# Shaping a nanobody against a Syntrophomonas Se/S carrier-like protein

A leucine on one of the target's helices offers a hydrophobic foothold among polar and charged neighbours. The target is a putative Se/S carrier protein-like domain-containing protein from Syntrophomonas, and the binder is a 113-residue nanobody.

Target sequence: MSNELLRSNNYALLTFASTSHALKAEKLLKSRQADFLVIPTLREISTSCGLSIKIAPANLLDYYNYLSGNKVLIEGTYQVAKEGKKNRVEQIQV

Starting nanobody: DVQLQASGGGSVQAGGSLRLSCVASQNIESLAFMGWYRQVPGSQRERVALISNGYAIYAGSVEGRFTISRDNAKNSIYLQMNNLKPEDSAVYYCRANGFGQYWGQGTQVTVSS

Modelled complex:
Amino acid sequence: MSNELLRSNNYALLTFASTSHALKAEKLLKSRQADFLVIPTLREISTSCGLSIKIAPANLLDYYNYLSGNKVLIEGTYQVAKEGKKNRVEQIQV
Amino acid sequence: DVQLQASGGGSVQAGGSLRLSCVASQNIESLAFMGWYRQVPGSQRERVALISNGYAIYAGSVEGRFTISRDNAKNSIYLQMNNLKPEDSAVYYCRANGFGQYWGQGTQVTVSS
């Protein structure tokens, strides 16, 4: 995990079909030493699971394909910008 | 906003090659991904290839015949299309995704038997 991701105001967020899928995603990303954070799903996003994975936007395609290829059910993908105390959230279709 | 200018289309016989180019109006390193889609009249646009941070994915129909690449210094992506088939004939659109979804105008590729 880099300090740059932790402090980023512009990031991608993955949501999952269940807590089981979120935990599988975490394990898989750890095993390849990916740069990610597990965070609570943003209030702006309607979701089945309250755990999400924060990543740099440039890594979205790689991590998405890796997780999907390992049968992780990703519910949604989003780009997020922090605008003061609020988040701008836009759904991405990969 | 990101402006995208696609070029490099044209007519070629089956088995031939073409190289498409797409130039972005600003730095592409901050984008989630860029890529190429194609559309024939009356159909939905279909994904051909996407690229981000040196990682690429492809539609199965282009089975190692197409290669997407990125040049950050030129704010550009490319699609090298080899062993072209008539089924590859379409308008090819460049796409960028970041904050917002952006499309180029398209460039026609026509492959004759």

Every structure and effect described here is computed rather than measured. Numbering runs sequentially along each chain and follows no antibody scheme.

That leucine is target Leu61, initially covered by the binder's Phe33 in CDR1 and Leu50, Ser52 and Tyr55 in CDR2. In CDR3, Asn97 rests against target Ile92, while Phe99 lies across target strand residues Gln79, Val80, Ala81 and Arg88. Each trial mutates the baseline, meaning the best design so far.

## Trial 1: R95K + N97K

The computed result for R95K + N97K is weaker binding to the target. In CDR3, Lys97 keeps the contact with target Ile92 and adds a salt bridge to Glu90, but Lys95 loses the arginine's hydrogen bond to the target's Gln93 backbone. A surface salt bridge competes with water and may not repay that loss. The starting design remains the baseline.

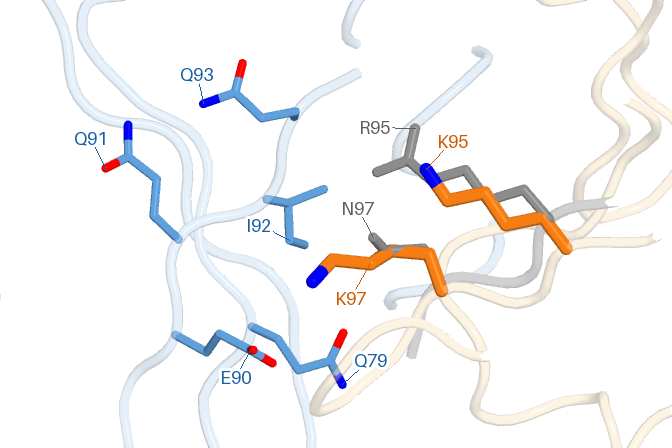
N97K and R95K near target Glu90, Ile92 and Gln93, with old side chains gray, new ones orange and target residues blue. These views use one predicted model apiece and draw its polar contacts as dashes; a bond that most other predictions lack is treated as absent in the text.

## Trial 2: S30D + F33V

With S30D + F33V on the binder, predicted binding goes up against the baseline. In CDR1, Val33 retains the phenylalanine's contacts with target Leu61 and Ile92 and trades Val94 for Leu60, while binder Leu50 picks up target Val94. Position 30, previously unengaged, now hydrogen-bonds through its backbone to target Asn10 and Gln79.

Binder Ser52 and Arg95 each lose a hydrogen bond, so a better-seated CDR1 may outweigh those polar links. Both mutations are carried forward.

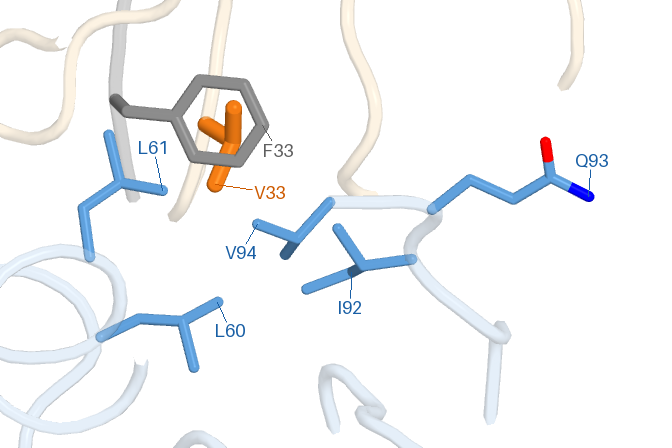
F33V beside target Leu60, Leu61, Ile92 and Val94.

## Trial 3: A32N + N97L

Carrying A32N + N97L, the binder is predicted to bind less well than the baseline. Asn32 still touches target Pro57, but the backbone hydrogen bond from position 32 to target Gln79 disappears. Leu97 stays against target Ile92 and gives up the bond to the Gln93 backbone, which a hydrocarbon side chain cannot make. These polar losses plausibly explain the decline, and neither mutation is kept.

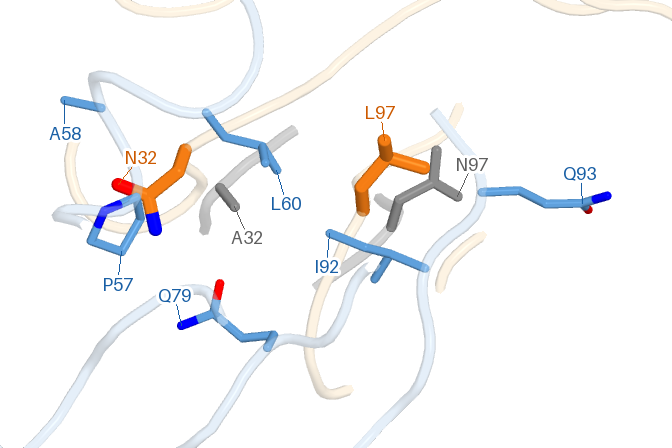
A32N and N97L with target Pro57, Gln79, Ile92 and Gln93.

## Trial 4: L31Y + I51R + N97R + G98K

The L31Y + I51R + N97R + G98K variant is expected to bind far less strongly. It has no reliable placement on the target, so its contacts are unknown. In the baseline, Leu31, Ile51 and Gly98 only graze the target, whereas Asn97 bonds to the target's Gln93 backbone. Three long cationic side chains may be hard to accommodate, particularly where one replaces a flexible glycine. The baseline stands.

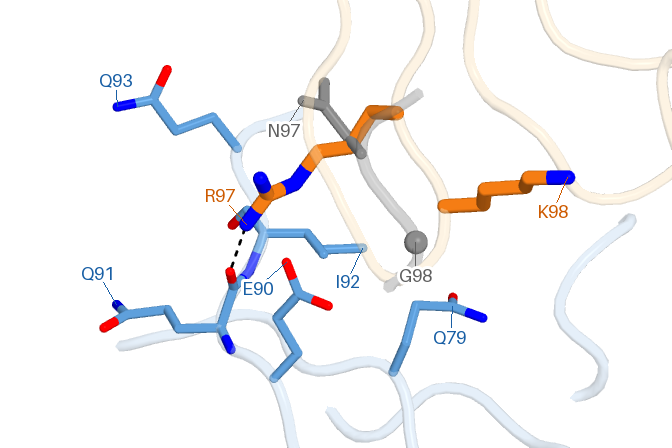
N97R and G98K with target Gln79, Glu90, Ile92 and Gln93.

## Trial 5: L31Y + A32S + Y55R + I57N

After L31Y + A32S + Y55R + I57N, modelled binding deteriorates sharply, and the set is dropped. Baseline Ala32 contacts target Pro57 and Gln79, Tyr55 covers target Leu61 and Asp62, and the other two positions are marginal. Making CDR2 more polar could spoil its fit on the helix, but the complex is too uncertain to show this.

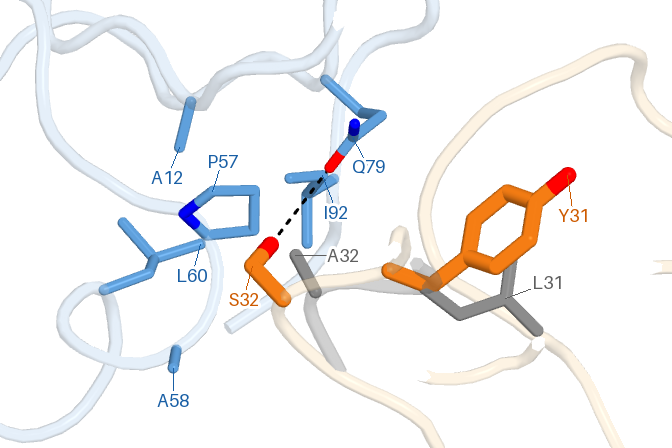
A32S and L31Y near target Pro57, Ala58 and Gln79.

## Trial 6: S52W + Q101S

Once S52W + Q101S is in the sequence, predicted affinity is much lower. Baseline Ser52 sits against target Leu61 and bonds to its backbone, while Gln101 in CDR3 only brushes target Glu90. Tryptophan may be too large for the serine's place, although no dependable structure emerges to confirm it. The pair is discarded.

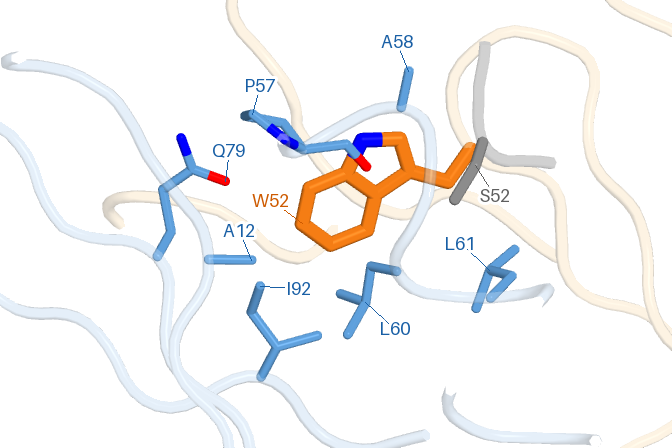
S52W with target Ala58, Leu60 and Leu61.

## Trial 7: E29D + A32N + Y55S + N97Q

For E29D + A32N + Y55S + N97Q, the calculation gives tighter binding. Asn32 hydrogen-bonds to target Gln79 and the Pro57 backbone. Ser55 gives up the tyrosine's contact with target Leu61 but bonds to the Asp62 backbone, and binder Ile57 settles against target Leu61 and Asn65. Gln97 preserves the contacts with target Ile92 and Gln93 using a longer amide side chain, while binder Gln101 gains a bond to the target's Gln91 backbone. Position 29 stays unengaged.

The added hydrogen bonds may account for the gain. A32N also appears in the weaker variant of trial 3, a reminder to judge mutations in their company. All four enter the baseline.

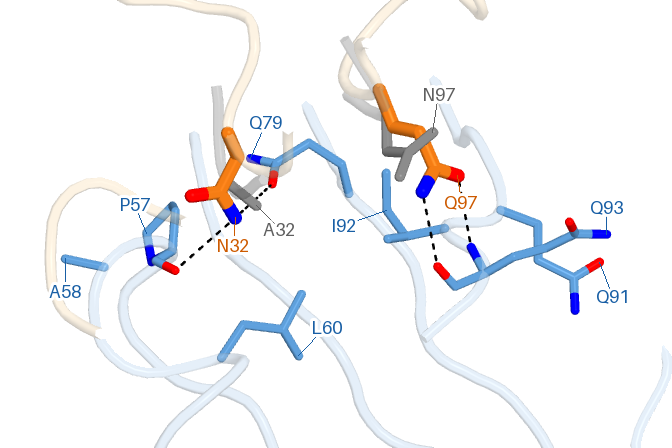
A32N and N97Q with target Pro57, Gln79, Ile92 and Gln93.

## Trial 8: L50P + I51L

L50P + I51L sends predicted binding far below the baseline, leaving no trustworthy arrangement of the complex. Binder Leu50 normally bridges target Leu61 and Val94, while Ile51 hardly reaches the target. Proline would shorten that hydrophobic bridge and, lacking a backbone NH, could distort the strand entering CDR2. Neither mutation is retained.

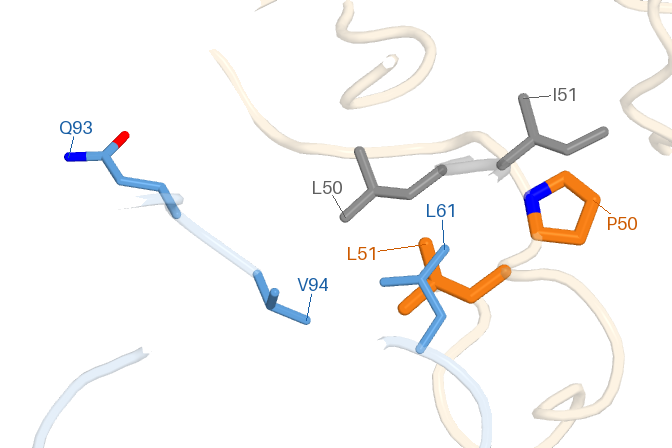
L50P and I51L, overlaid on the baseline pose, near target Leu61 and Val94.

## Trial 9: S52L + F99Y

Carrying S52L + F99Y, the binder is severely impaired in modelled binding, so the baseline holds. Its position on the target is unresolved. Leucine could crowd the spot where Ser52 meets target Leu61, and tyrosine adds a hydroxyl to a ring already fitted against target Gln79, Val80, Ala81, Arg88 and Glu90. Either could be responsible.

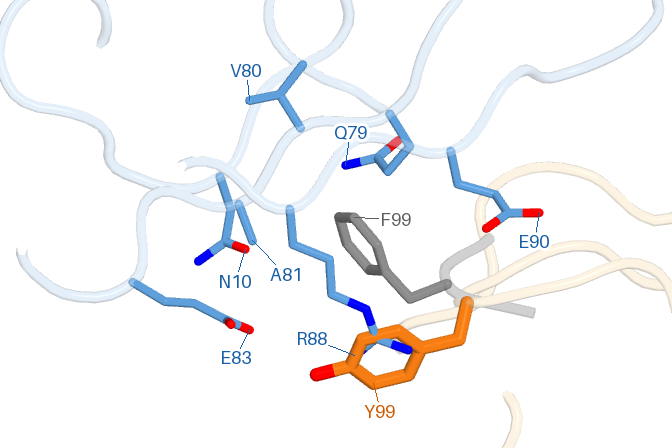
F99Y, overlaid on the baseline pose, near target Gln79, Val80, Ala81 and Arg88.

## Trial 10: S52G + G54R

The S52G + G54R variant is predicted to bind less strongly. In CDR2, Arg54 makes a hydrogen bond to target Asn59, where glycine only skimmed Ala58. However, Gly52 and Leu50 both lose their packing against target Leu61, and binder Asn32 loses its bond to target Pro57. The new bond seems a poor exchange for uncovering the leucine, and the pair is dropped.

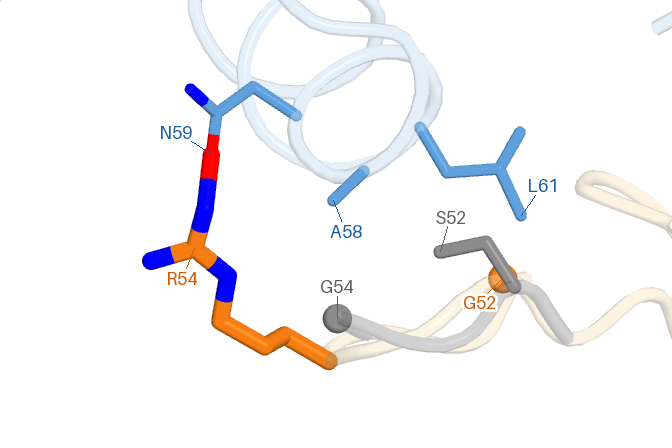
S52G and G54R beside target Ala58, Asn59 and Leu61.

## Trial 11: V33F + Q97N

Computed binding deteriorates greatly after V33F + Q97N, which restores two starting residues. Phe33 touches target Leu61 and Ile92 just as valine does. The shorter Asn97 nearly loses target Ile92 and no longer bonds to the Gln93 backbone. New hydrogen bonds from binder Arg95 and Gly100 apparently cannot compensate, though bulk at position 33 may share the blame. Val33 and Gln97 stay.

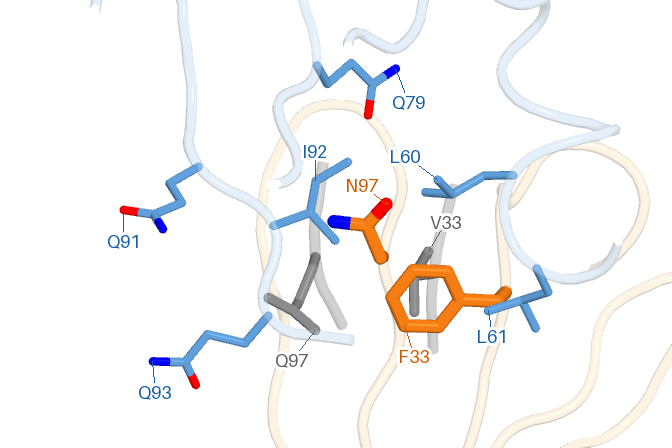
V33F and Q97N with target Leu61, Ile92 and Gln93.

## Trial 12: S52D + F99V

With S52D + F99V in the sequence, affinity is expected to be much lower. No credible complex emerges, so any explanation rests on the old contacts. Aspartate would put a charge beside hydrophobic target Leu61, and valine probably cannot span the strand surface that Phe99 covers. The baseline is unchanged.

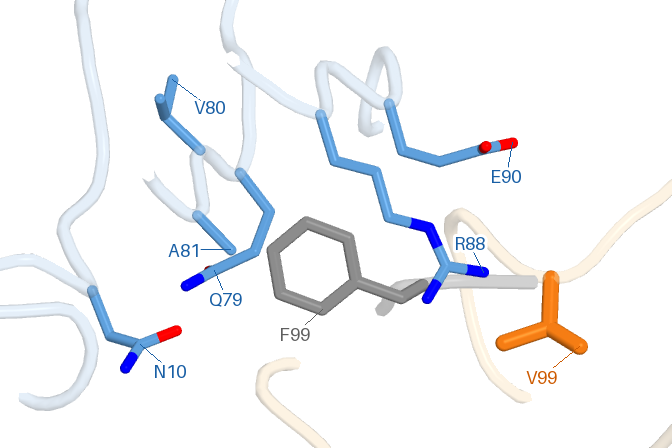
F99V, overlaid on the baseline pose, near target Val80, Ala81, Arg88 and Glu90.

## Trial 13: V33F + S55I + I57K + G98V

The prediction for V33F + S55I + I57K + G98V is far weaker binding, with no settled orientation. Isoleucine lacks the hydroxyl that Ser55 offers to the target's Asp62 backbone, and Lys57 brings charge to a contact with target Leu61 and Asn65. Larger residues at binder positions 33 and 98 might also crowd target Ile92. These possibilities cannot be separated, and all four mutations are dropped.

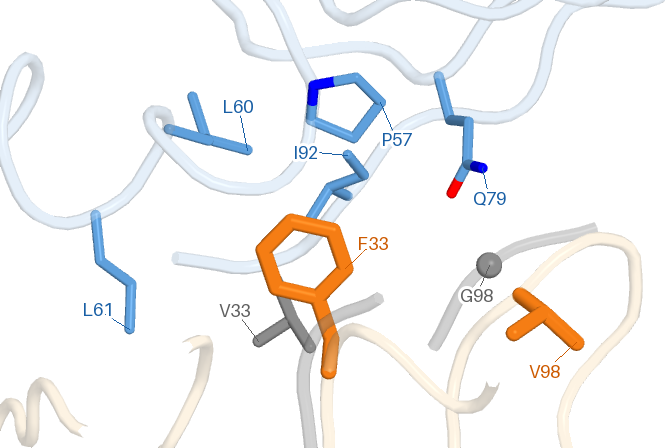
V33F and G98V with target Leu61, Gln79 and Ile92.

## Trial 14: N32W + S55Y

N32W + S55Y moves predicted binding above the baseline. Trp32 gives up the asparagine's bonds to target Pro57 and Gln79 and finds no stable partner, but neighbouring Leu31 now lies against target Pro57 and Ala58. Tyr55 exchanges the serine's hydrogen bond for packing across target Leu61 and Asp62, taking over the leucine contact from binder Ile57. Binder Asn53 gains a bond to the target's Ala58 backbone.

The benefit may come from broader hydrophobic cover of the helix, with tryptophan acting indirectly through the shape of CDR1. Both mutations join the baseline.

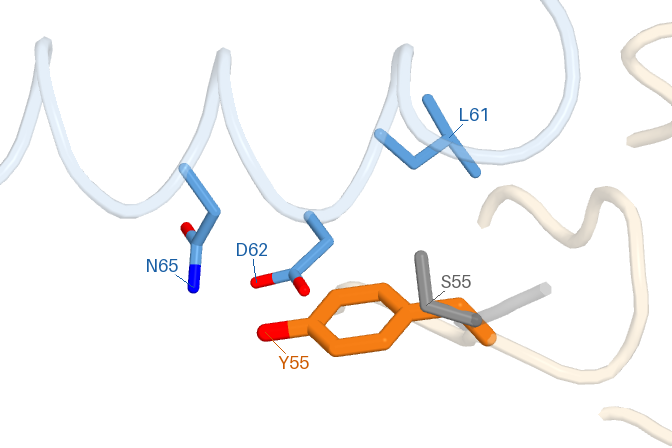
S55Y beside target Leu61, Asp62 and Asn65.

## Trial 15: V33F + S52G + N53R + Y55S

Carrying V33F + S52G + N53R + Y55S, the binder is impaired in predicted binding. It shifts on the target, with Phe33 meeting target Leu60 and Leu61 instead of Ile92. Gly52 and Ser55 largely release target Leu61, although the serine bonds to Asp62. Arg53 and Gln97 lose the bonds to the backbones of target Ala58 and Gln93, respectively. Fresh contacts from binder Trp32 seem insufficient to offset this, and the baseline stays.

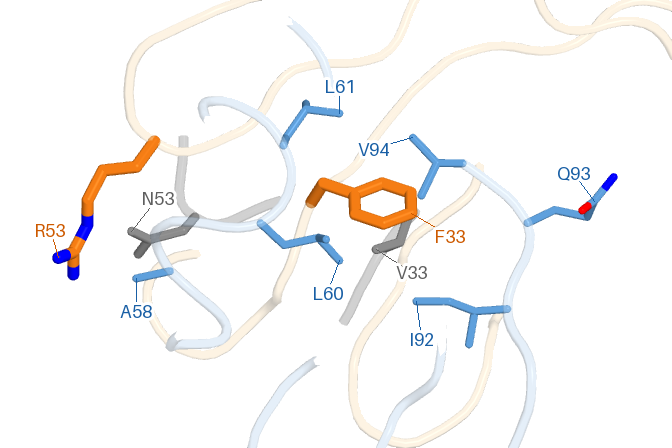
V33F and N53R with target Ala58, Leu60, Leu61 and Ile92.

## Trial 16: S52G + N53S + Y55T + Q101S

The S52G + N53S + Y55T + Q101S variant is expected to bind much less strongly. Ser53 and Thr55 keep their predecessors' partners, but Gly52 and Leu50 loosen from target Leu61. Ser101 loses the glutamine's bonds to target Glu90 and Gln91, probably for lack of reach. Smaller side chains appear to thin both sides of the interface, and none is kept.

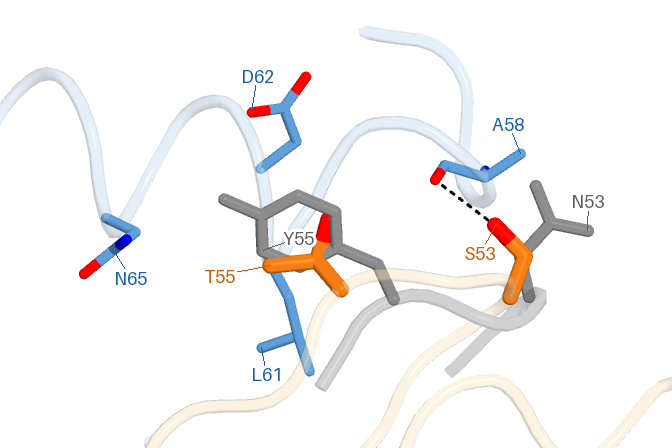
Y55T and N53S near target Ala58, Leu61 and Asp62.

## Trial 17: S52L + Q97N

After S52L + Q97N, modelled binding deteriorates steeply. Leu52 adds target Leu60 to the Leu61 contact, and Asn97 retains target Ile92 and Gln93, so the mutated residues' contacts do not explain the drop. Elsewhere, binder Leu31 leaves the helix as Trp32 moves in, and Asn53 loses its bond to target Ala58, suggesting displaced loops. The baseline holds.

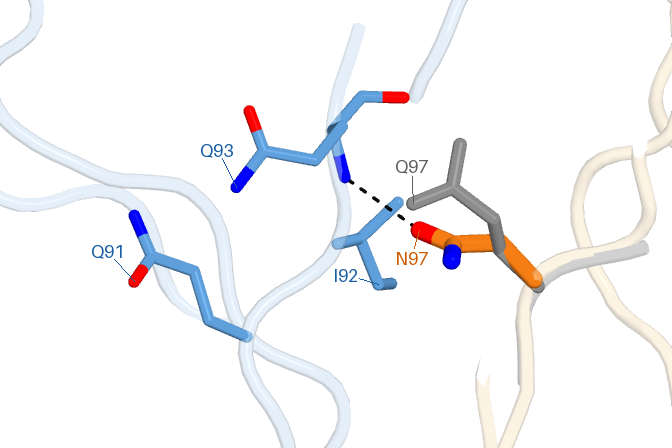
Q97N beside target Gln91, Ile92 and Gln93.

## Trial 18: I51V + Y55F + F99Y + G100T

Once I51V + Y55F + F99Y + G100T is in place, computed affinity is far lower. Phe55 keeps the tyrosine's contacts and adds target Asn65, while positions 51 and 100 remain peripheral. Tyr99 touches only target Asn10 and Ala81, abandoning Gln79, Val80, Arg88 and Glu90. Losing that strand patch is a plausible cause, although binder Leu31 and Val33 also lose their packing. The set is discarded.

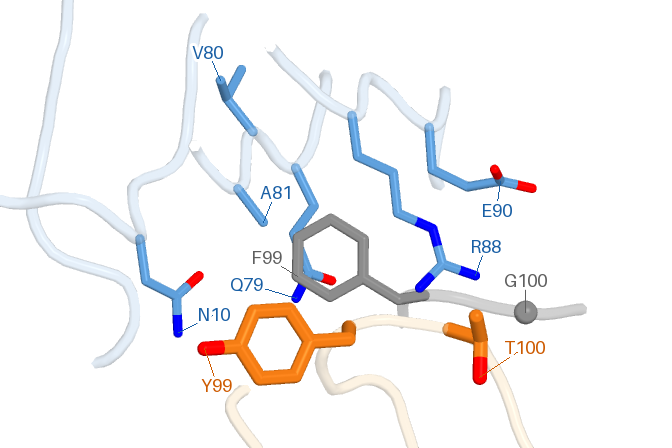
F99Y and G100T with target Asn10, Ala81, Arg88 and Glu90.

## What this target wants from a binder

The best design is the one from trial 14, predicted to bind far better than the start. It carries E29D + S30D + A32W + F33V + N97Q, with position 55 back to tyrosine.

Final nanobody: DVQLQASGGGSVQAGGSLRLSCVASQNIDDLWVMGWYRQVPGSQRERVALISNGYAIYAGSVEGRFTISRDNAKNSIYLQMNNLKPEDSAVYYCRAQGFGQYWGQGTQVTVSS

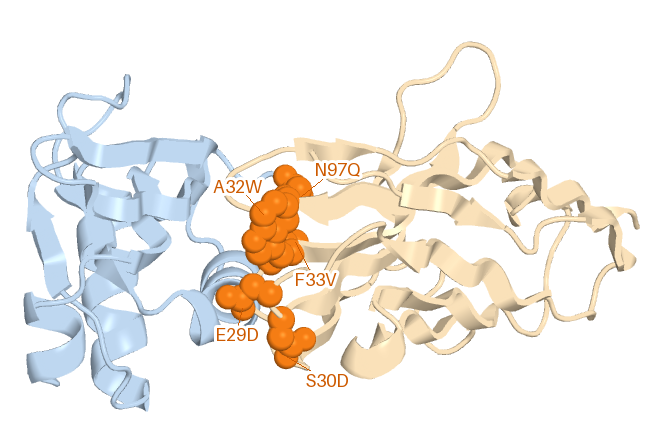
The whole final complex, with the target pale blue, the binder pale orange and side chains that differ from the start as orange spheres.

On the helix, the predictions favor surrounding target Leu61 with a hydrophobic Leu50, a small Ser52 and an aromatic Tyr55, although serine at 55 also serves in one combination. Binder Leu31 and Ile57 extend the nonpolar cover, and Asn53 supplies a hydrogen bond to the target's Ala58 backbone.

Across the strands and terminal loop, they favor a compact Val33 against target Ile92 and a plain phenyl ring at binder position 99. The long polar side chains of Arg95, Gln97 and Gln101 provide hydrogen bonds along target Glu90 to Gln93.

The predictions disfavor variants that replace Ser52 or Phe99, shorten Gln97 or Gln101, restore Phe33, put proline at 50 or introduce lysine or arginine into these loops. Because every trial changes several residues, each of these preferences is an inference from combinations.